Mutations in a minibinder against a Flavobacteriales GIY-YIG domain-containing protein

The target was a GIY-YIG domain-containing protein from Flavobacteriales, or possibly one domain of it. Its site comprised a short β-strand and the surrounding loops and helices.

Target sequence: MTYTGPYTYDLTLESLKDDRLIATRIFEGAECRTFKKPVTNDKTPKIYVLQADGKTLYIGYTSQSISTRLRDGLKKAGTFKDYKGYKWKDSKSVKLSVFVFNHKLIGKRCDEDIPFIDLAEAVEAELVYLVRQKTGRWPEFQNEIHFNNEERERAKEITEDFYNKIMK

Starting sequence of the 65-residue minibinder: QEPSKIPIKLPPYASDEFIEFLKSKGYKVSKDKKYLIFDSDEEAIKFYENKLKLRELREEFEKSQ

Predicted structure:
């Protein structure tokens, strides 16, 4: 599975009532009103990384448009009592880096999609691990590492490339 | 003791039977059955770094069925 990126946005956040919203987006030195393809591609595996002040805050996986994923994660609370939103949402400014895999999922977690989801989740896990090993700290708001690493050797190659591109 | 700051999330398809097997081998599993919990980050990291350990546990479980 090939990939592109990172697509790096500098974001500022603000409050509206009980929610956090993206106030500004800067991409390649220019302010933009919306995220753009390919980070908005739906059903497309993506790894995204939040950084601030030279530290990694959070590493996530999504197959949704990044617009949808961030909007949902920045809400103060979900529709059920156990949903808590992103722990990094109170940041004033963050750097968002998005890596996009060149694969469109069929959906509904069908058998054909599983190998691609497993690889992307293995990259997510390996990147969390690599940040810990190289910096001595977990991403500040990371909650977990995914256990299933049967694609780990392939994920390791991809992860080293991602790490070098975001950490320099 | 203070558990690892980062639990390891089990595959979403881990069966109740496999979870009980893990407990029988001495692993701590969260109450919601979603996570392995380690007594320290060092233990969690050692488990994560063992590329064959999950496979070995699953194979041992399957042989016991």

All structures and effects on binding were computed predictions, presumably reasonable but never measured. Every mutation was in the binder, and residues numbered above 65 belonged to the target.

Mutant 1. L10R changed a loop residue with no stable target contact, and D41I replaced a helix 2 aspartate that lay against and hydrogen-bonded to target Trp138. When both were introduced into the starting design, predicted binding was greatly weakened. No reliable bound structure emerged. Loss of the hydrogen bond may have contributed, but the mutations could not be separated.

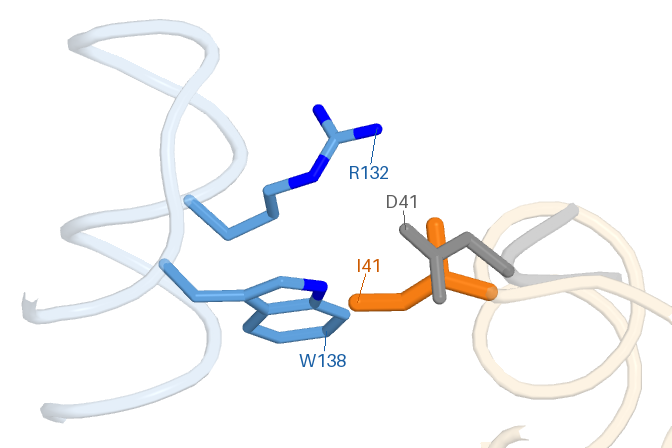
D41I near target Arg132 and Trp138, with the mutant overlaid on the earlier pose, the old side chain gray, the new one orange and target residues blue. Each close-up shows one of several predicted models, with close polar atoms joined by dashes; only those that persist from model to model count as bonds in the text.

Mutant 2. I6W, K9Q, D41F and N50Y were combined. In binder strand 1, Ile6 had touched target Trp138 and Gln142 through Ile145, and Lys9 had formed a salt bridge with Glu144. Asp41 had bonded to Trp138, and loop residue Asn50 had grazed Arg152. The set sharply lowered predicted affinity. The binder could not be placed with confidence, perhaps because the new aromatic rings crowded Trp138.

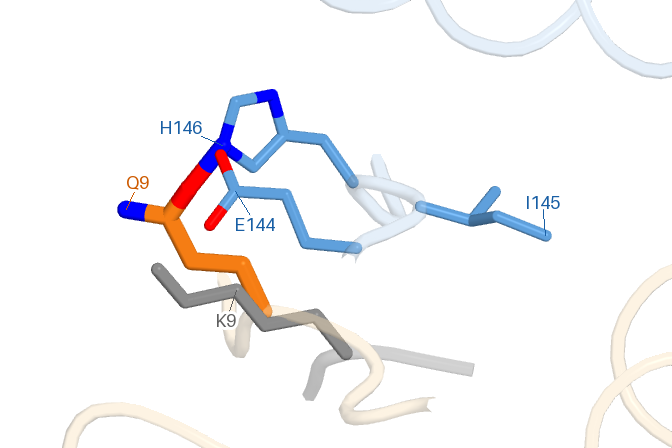
K9Q with target Glu144, Ile145 and His146.

Mutant 3. Y13W altered a loop position without steady contacts. Y48E replaced a helix 2 tyrosine that rested against target Ala125, Tyr129, Ile145 and Arg152 and hydrogen-bonded to Glu126. The mutant was predicted to associate far less readily than the starting design. Its pose was uncertain, but glutamate would plausibly forfeit the ring's packing and repel Glu126.

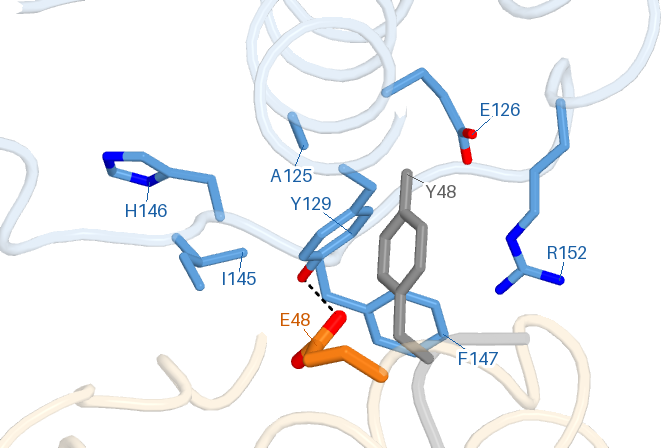
Y48E among target residues including Glu126, Tyr129, Ile145 and Arg152.

Mutant 4. I8K, P11I, Y13T and D41V were made together. Strand residue Ile8 had touched target Phe147, loop residue Pro11 had met Asn148, and Asp41 had bonded to Trp138, while Tyr13 had no regular partner. With these mutations, modelled binding was much weaker. No dependable pose was found. A lysine charge beside the nonpolar Phe147 ring was one possible cause.

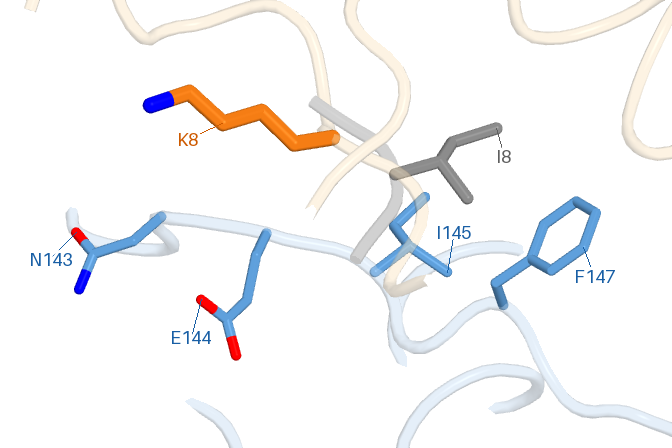
I8K overlaid on the earlier pose, with target Asn143, Glu144, Ile145 and Phe147.

Mutant 5. P7E replaced a strand proline that lay against target Glu144 and paired with the Ile145 backbone, and L52N changed a helix 3 residue lacking steady contacts. The pair greatly improved predicted affinity and was carried forward. Glu7 added backbone pairing with Asn143, and Asn52 brushed Asn149. Binder Lys5 and Lys51 gained hydrogen bonds to Pro139 and Asn149, respectively, although Lys9 lost its salt bridge. Proline lacks a backbone NH, so its replacement probably extended the strand pairing, though neither mutation was tested alone.

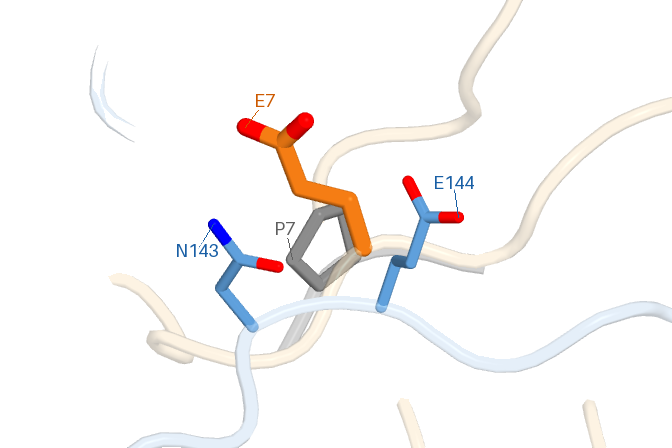
P7E with target Asn143 and Glu144.

Mutant 6. S4V changed a loop serine that grazed target Trp138. K5N shortened a strand lysine that lay on Trp138 and hydrogen-bonded to the Pro139 and Glu140 backbone. This mutant was expected to associate less readily than the best design so far. Val4 found no stable partner, Asn5 only skimmed Asn143, and the salt bridge from binder Asp41 to Arg132 disappeared. Asparagine was probably too short to replace lysine in this pose.

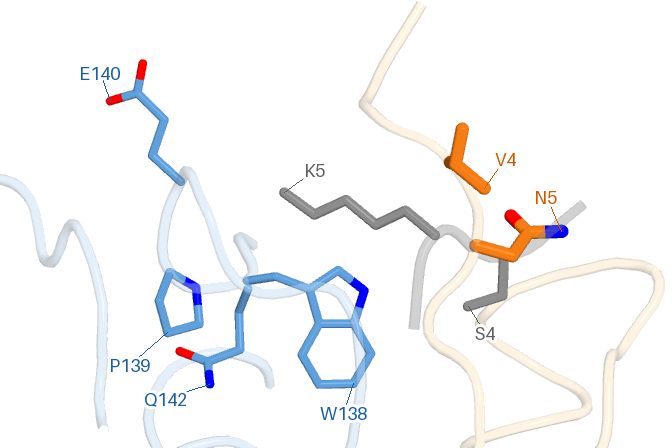
K5N and S4V with target Trp138, Pro139, Glu140 and Gln142.

Mutant 7. E7R reversed the charge of a residue paired by its backbone with target Asn143 and Ile145, and D41E lengthened the acid engaging Arg132 and Trp138. When they entered the best design so far, computed binding was weakened. Both positions kept their contacts, but binder Lys5 lost Trp138 and Pro139, and Tyr48 no longer packed against Glu126. These indirect losses did not reveal which mutation was responsible.

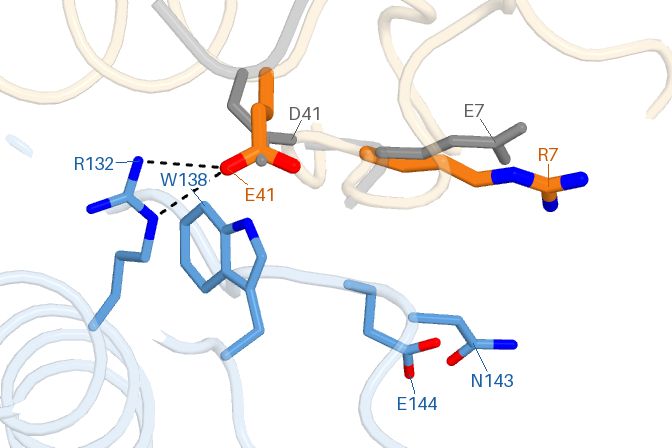
E7R and D41E with target Arg132, Trp138, Asn143 and Glu144.

Mutant 8. E7F, K9Y, Y35F and N52K were combined. Glu7 and Lys9 had paired with the target strand, loop residue Tyr35 had touched Phe80 and hydrogen-bonded to Glu144, and Asn52 had brushed Asn149. Predicted affinity fell steeply. Phe7 now paired with Ile145 and Phe147, Tyr9 only with Phe147, and Phe35 lay on His146, while Lys52 had no steady contact. Losing the Tyr35 hydroxyl and the bond from binder Lys51 to Asn149 may have outweighed the new packing.

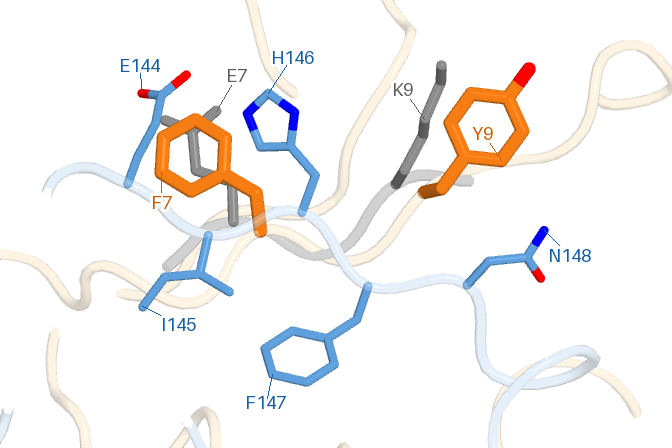
E7F and K9Y with target Glu144 through Asn148, the old binder overlaid on the new pose.

Mutant 9. I6N, K9H, I45N and R55N were introduced. Ile6 and helix 2 residue Ile45 had both contacted target Trp138, Lys9 had lain against His146, and Arg55 in helix 3 had formed a salt bridge with Glu150. The mutant was predicted to associate far less readily than the best design so far. No trustworthy pose resulted, plausibly because polar asparagines removed the hydrophobic cover around Trp138.

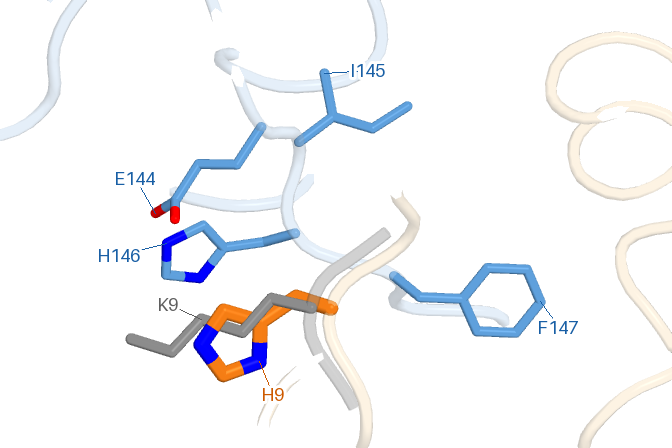
K9H overlaid on the earlier pose, with target Glu144 through Phe147.

Mutant 10. P3K, S4V, D41E and K51N were combined. Loop residue Pro3 had lacked steady contacts, Ser4 had grazed target Trp138, and Asp41 had engaged Arg132 and Trp138. Lys51, in the loop after helix 2, had contacted Asn149, Arg152 and Glu153. With these mutations, predicted binding improved, and all four were carried forward. The pose shifted, moving the strand pairing by two residues so that binder Lys5 paired with Asn143 and Ile145. Val4 settled against Trp138, Gln142 and Ile145, Asn51 hydrogen-bonded to Arg152, Glu41 kept the aspartate's contacts, and Lys3 skimmed Asn143. S4V and D41E had each appeared in a poorer mutant, so any benefit from them probably depended on the accompanying changes.

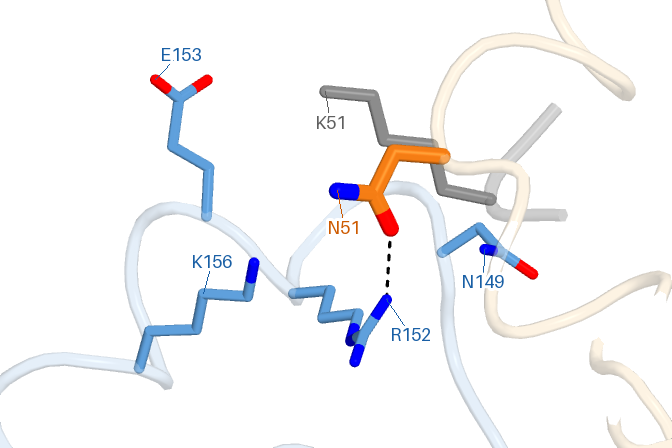
K51N with target Asn149, Arg152, Glu153 and Lys156.

Mutant 11. Q1V, V4Y, I6L and F47T came next. Gln1, Val4 and Ile6 had all touched target Trp138, with Ile6 also reaching Phe147, and helix 2 residue Phe47 had grazed Asn149. The set greatly reduced modelled affinity. Val1 lost steady contact, Tyr4 exchanged Gln142 and Ile145 for Asn143, Leu6 exchanged Phe147 for Ile145, and Thr47 remained marginal. Compact, β-branched side chains may have fitted positions 4 and 6 better.

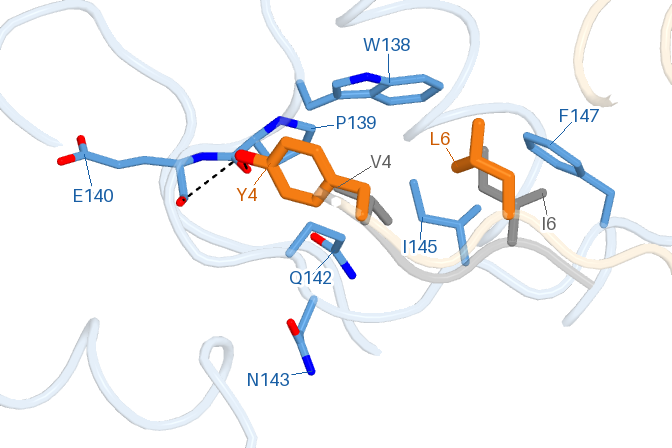
V4Y and I6L with target residues including Trp138, Gln142, Ile145 and Phe147.

Mutant 12. Q1H, K3I, K9H and E41R were made together. Gln1 had touched target Trp138 and Lys3 had skimmed Asn143, while Lys9 and Glu41 had formed salt bridges with Asp118 and Arg132, respectively. The mutant was expected to associate much less readily than the best design so far. Those bridges vanished, binder Ile45 left Arg132, and His1 and Ile3 made only glancing contacts. Histidine, being mostly neutral, probably served Asp118 poorly, and Arg41 likely repelled Arg132.

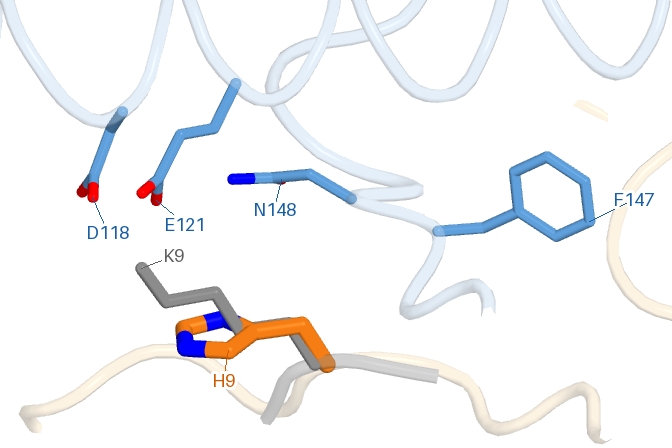
K9H with target Asp118, Glu121, Phe147 and Asn148.

Mutant 13. Q1M replaced the terminal glutamine on target Trp138, and E7Y replaced a glutamate that hydrogen-bonded to His146 and paired with Ile145 and Phe147. When both were introduced, predicted binding was essentially unchanged, and they were not kept. Met1 made no stable contact, and binder Tyr35 lost its hydrogen bond to His146. Tyr7 retained the backbone pairing and lay against Glu144 and His146, which perhaps offset the lost polar contacts.

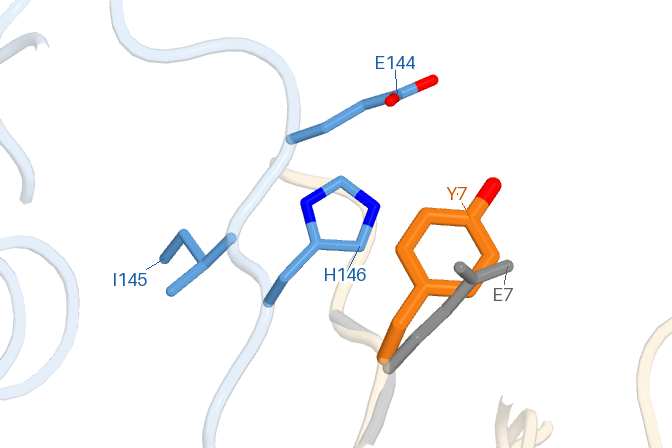
E7Y with target Glu144, Ile145 and His146.

Mutant 14. V4W enlarged the valine against target Trp138, Gln142 and Ile145, and I45F enlarged the isoleucine against Arg132 and Trp138. Computed affinity dropped sharply. Trp4 additionally reached Asn143, and Phe45 reached Tyr129 and Phe147, but binder Glu41 lost its hydrogen bond to Trp138 and Lys9 left Asn148. The larger rings apparently widened contact at the expense of fit.

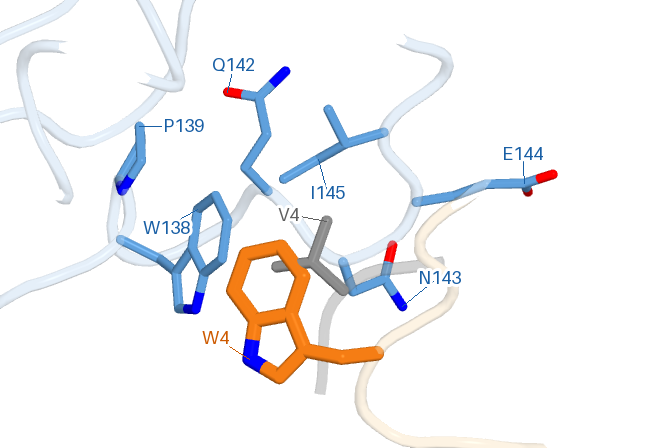
V4W with target Trp138, Pro139 and Gln142 through Ile145.

Mutant 15. Q1E, V4S, E41T and I45D each changed a residue touching target Trp138; Glu41 and Ile45 had also engaged Arg132. The mutant was predicted to associate far less readily than the best design so far. Its placement could not be resolved. Removing nonpolar packing at positions 4 and 45 together with the position 41 salt bridge was a likely explanation.

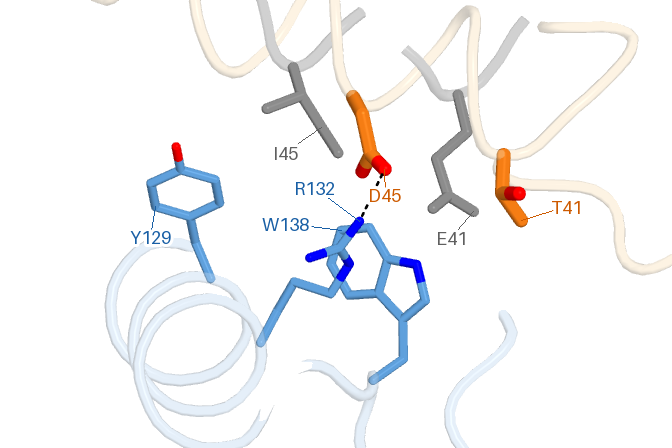
I45D and E41T with target Tyr129, Arg132 and Trp138.

Mutant 16. Q1E, Y35F, E41R and N51F were combined. Gln1 had touched target Trp138, Glu41 had engaged Arg132 and Trp138, and Tyr35 and Asn51 had hydrogen-bonded to His146 and Arg152, respectively. With these mutations, modelled binding was greatly weakened. Glu1 had no steady partner. Phe35, Arg41 and Phe51 still rested on His146, Trp138 and Arg152, but without the hydrogen bonds or salt bridge, suggesting that packing alone was insufficient at one or more of these positions.

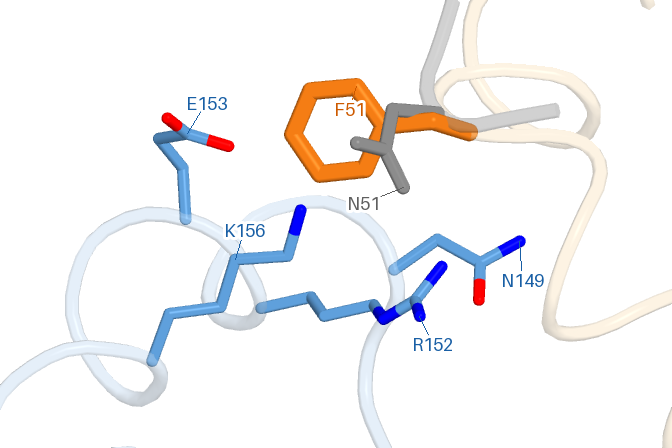
N51F with target Asn149, Arg152, Glu153 and Lys156.

Mutant 17. Q1W changed the glutamine on target Trp138, and I6F changed the isoleucine touching Trp138 and Phe147. The pair lowered predicted affinity by a wide margin. Trp1 made no lasting contact, while Phe6 kept the same partners. Despite added contacts from helix 2, binder Glu7 lost its pairing with Ile145, Ile8 left Phe147 and Lys9 left Asn148. Because losing the position 1 contact had been tolerated in mutant 13, displacement of the strand by Phe6 seemed the likelier cause.

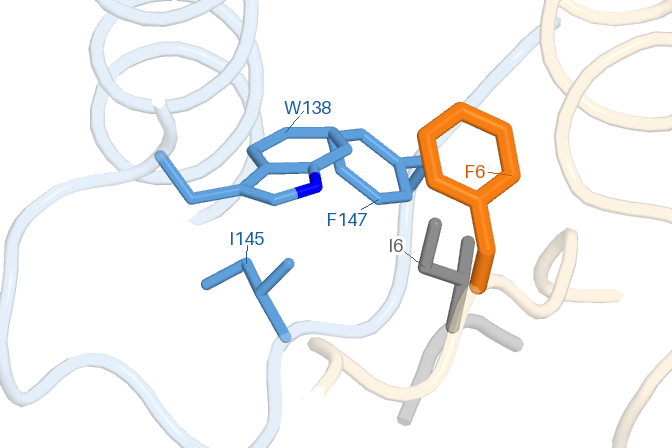
I6F with target Trp138, Ile145 and Phe147.

The best design overall was mutant 10, which carried P7E and L52N together with P3K, S4V, D41E and K51N. It was predicted to bind far better than the starting design, and its interface was modelled with confidence.

Final sequence: QEKVKIEIKLPPYASDEFIEFLKSKGYKVSKDKKYLIFDSEEEAIKFYENNNKLRELREEFEKSQ

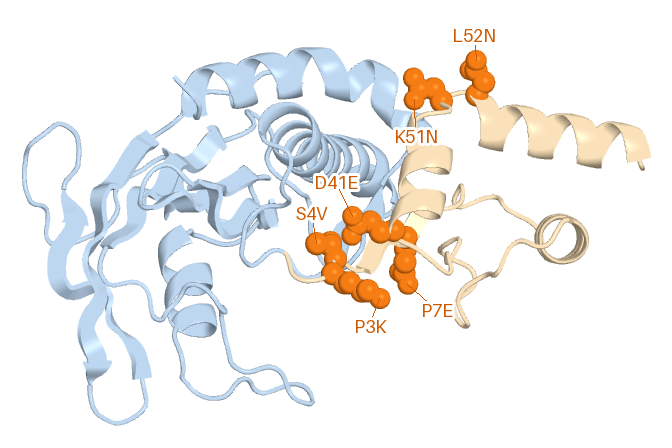
The whole final complex, with the target pale blue, the binder pale orange and side chains differing from the start as orange spheres.

The predictions favored a binder strand whose positions 5, 7 and 9 paired with the target backbone from Asn143 to Phe147. Position 7 appeared to need a free backbone NH more than a particular side chain, accepting glutamate or tyrosine. Beside this strand, they favored β-branched hydrophobic residues (binder Val4, Ile6, Ile8 and Ile45) over the target patch formed by Trp138, Ile145 and Phe147.

Around that patch, the favored binder offered an acid at position 41 for target Arg132 and Trp138, lysine at 9 for Asp118, and hydrogen-bonding side chains at 35 for His146 and at 51 for Arg152. Tyrosine at 48 supplied both a ring against Tyr129 and Phe147 and a hydroxyl for Glu126. Position 1 seemed to matter little.

The predictions disfavored mutants with aromatic residues at positions 4, 6 or 45, polar replacements in the hydrophobic cluster, an acid at 48, or no acid at 41. Because every mutant carried several mutations, these preferences remained inferences from combined changes.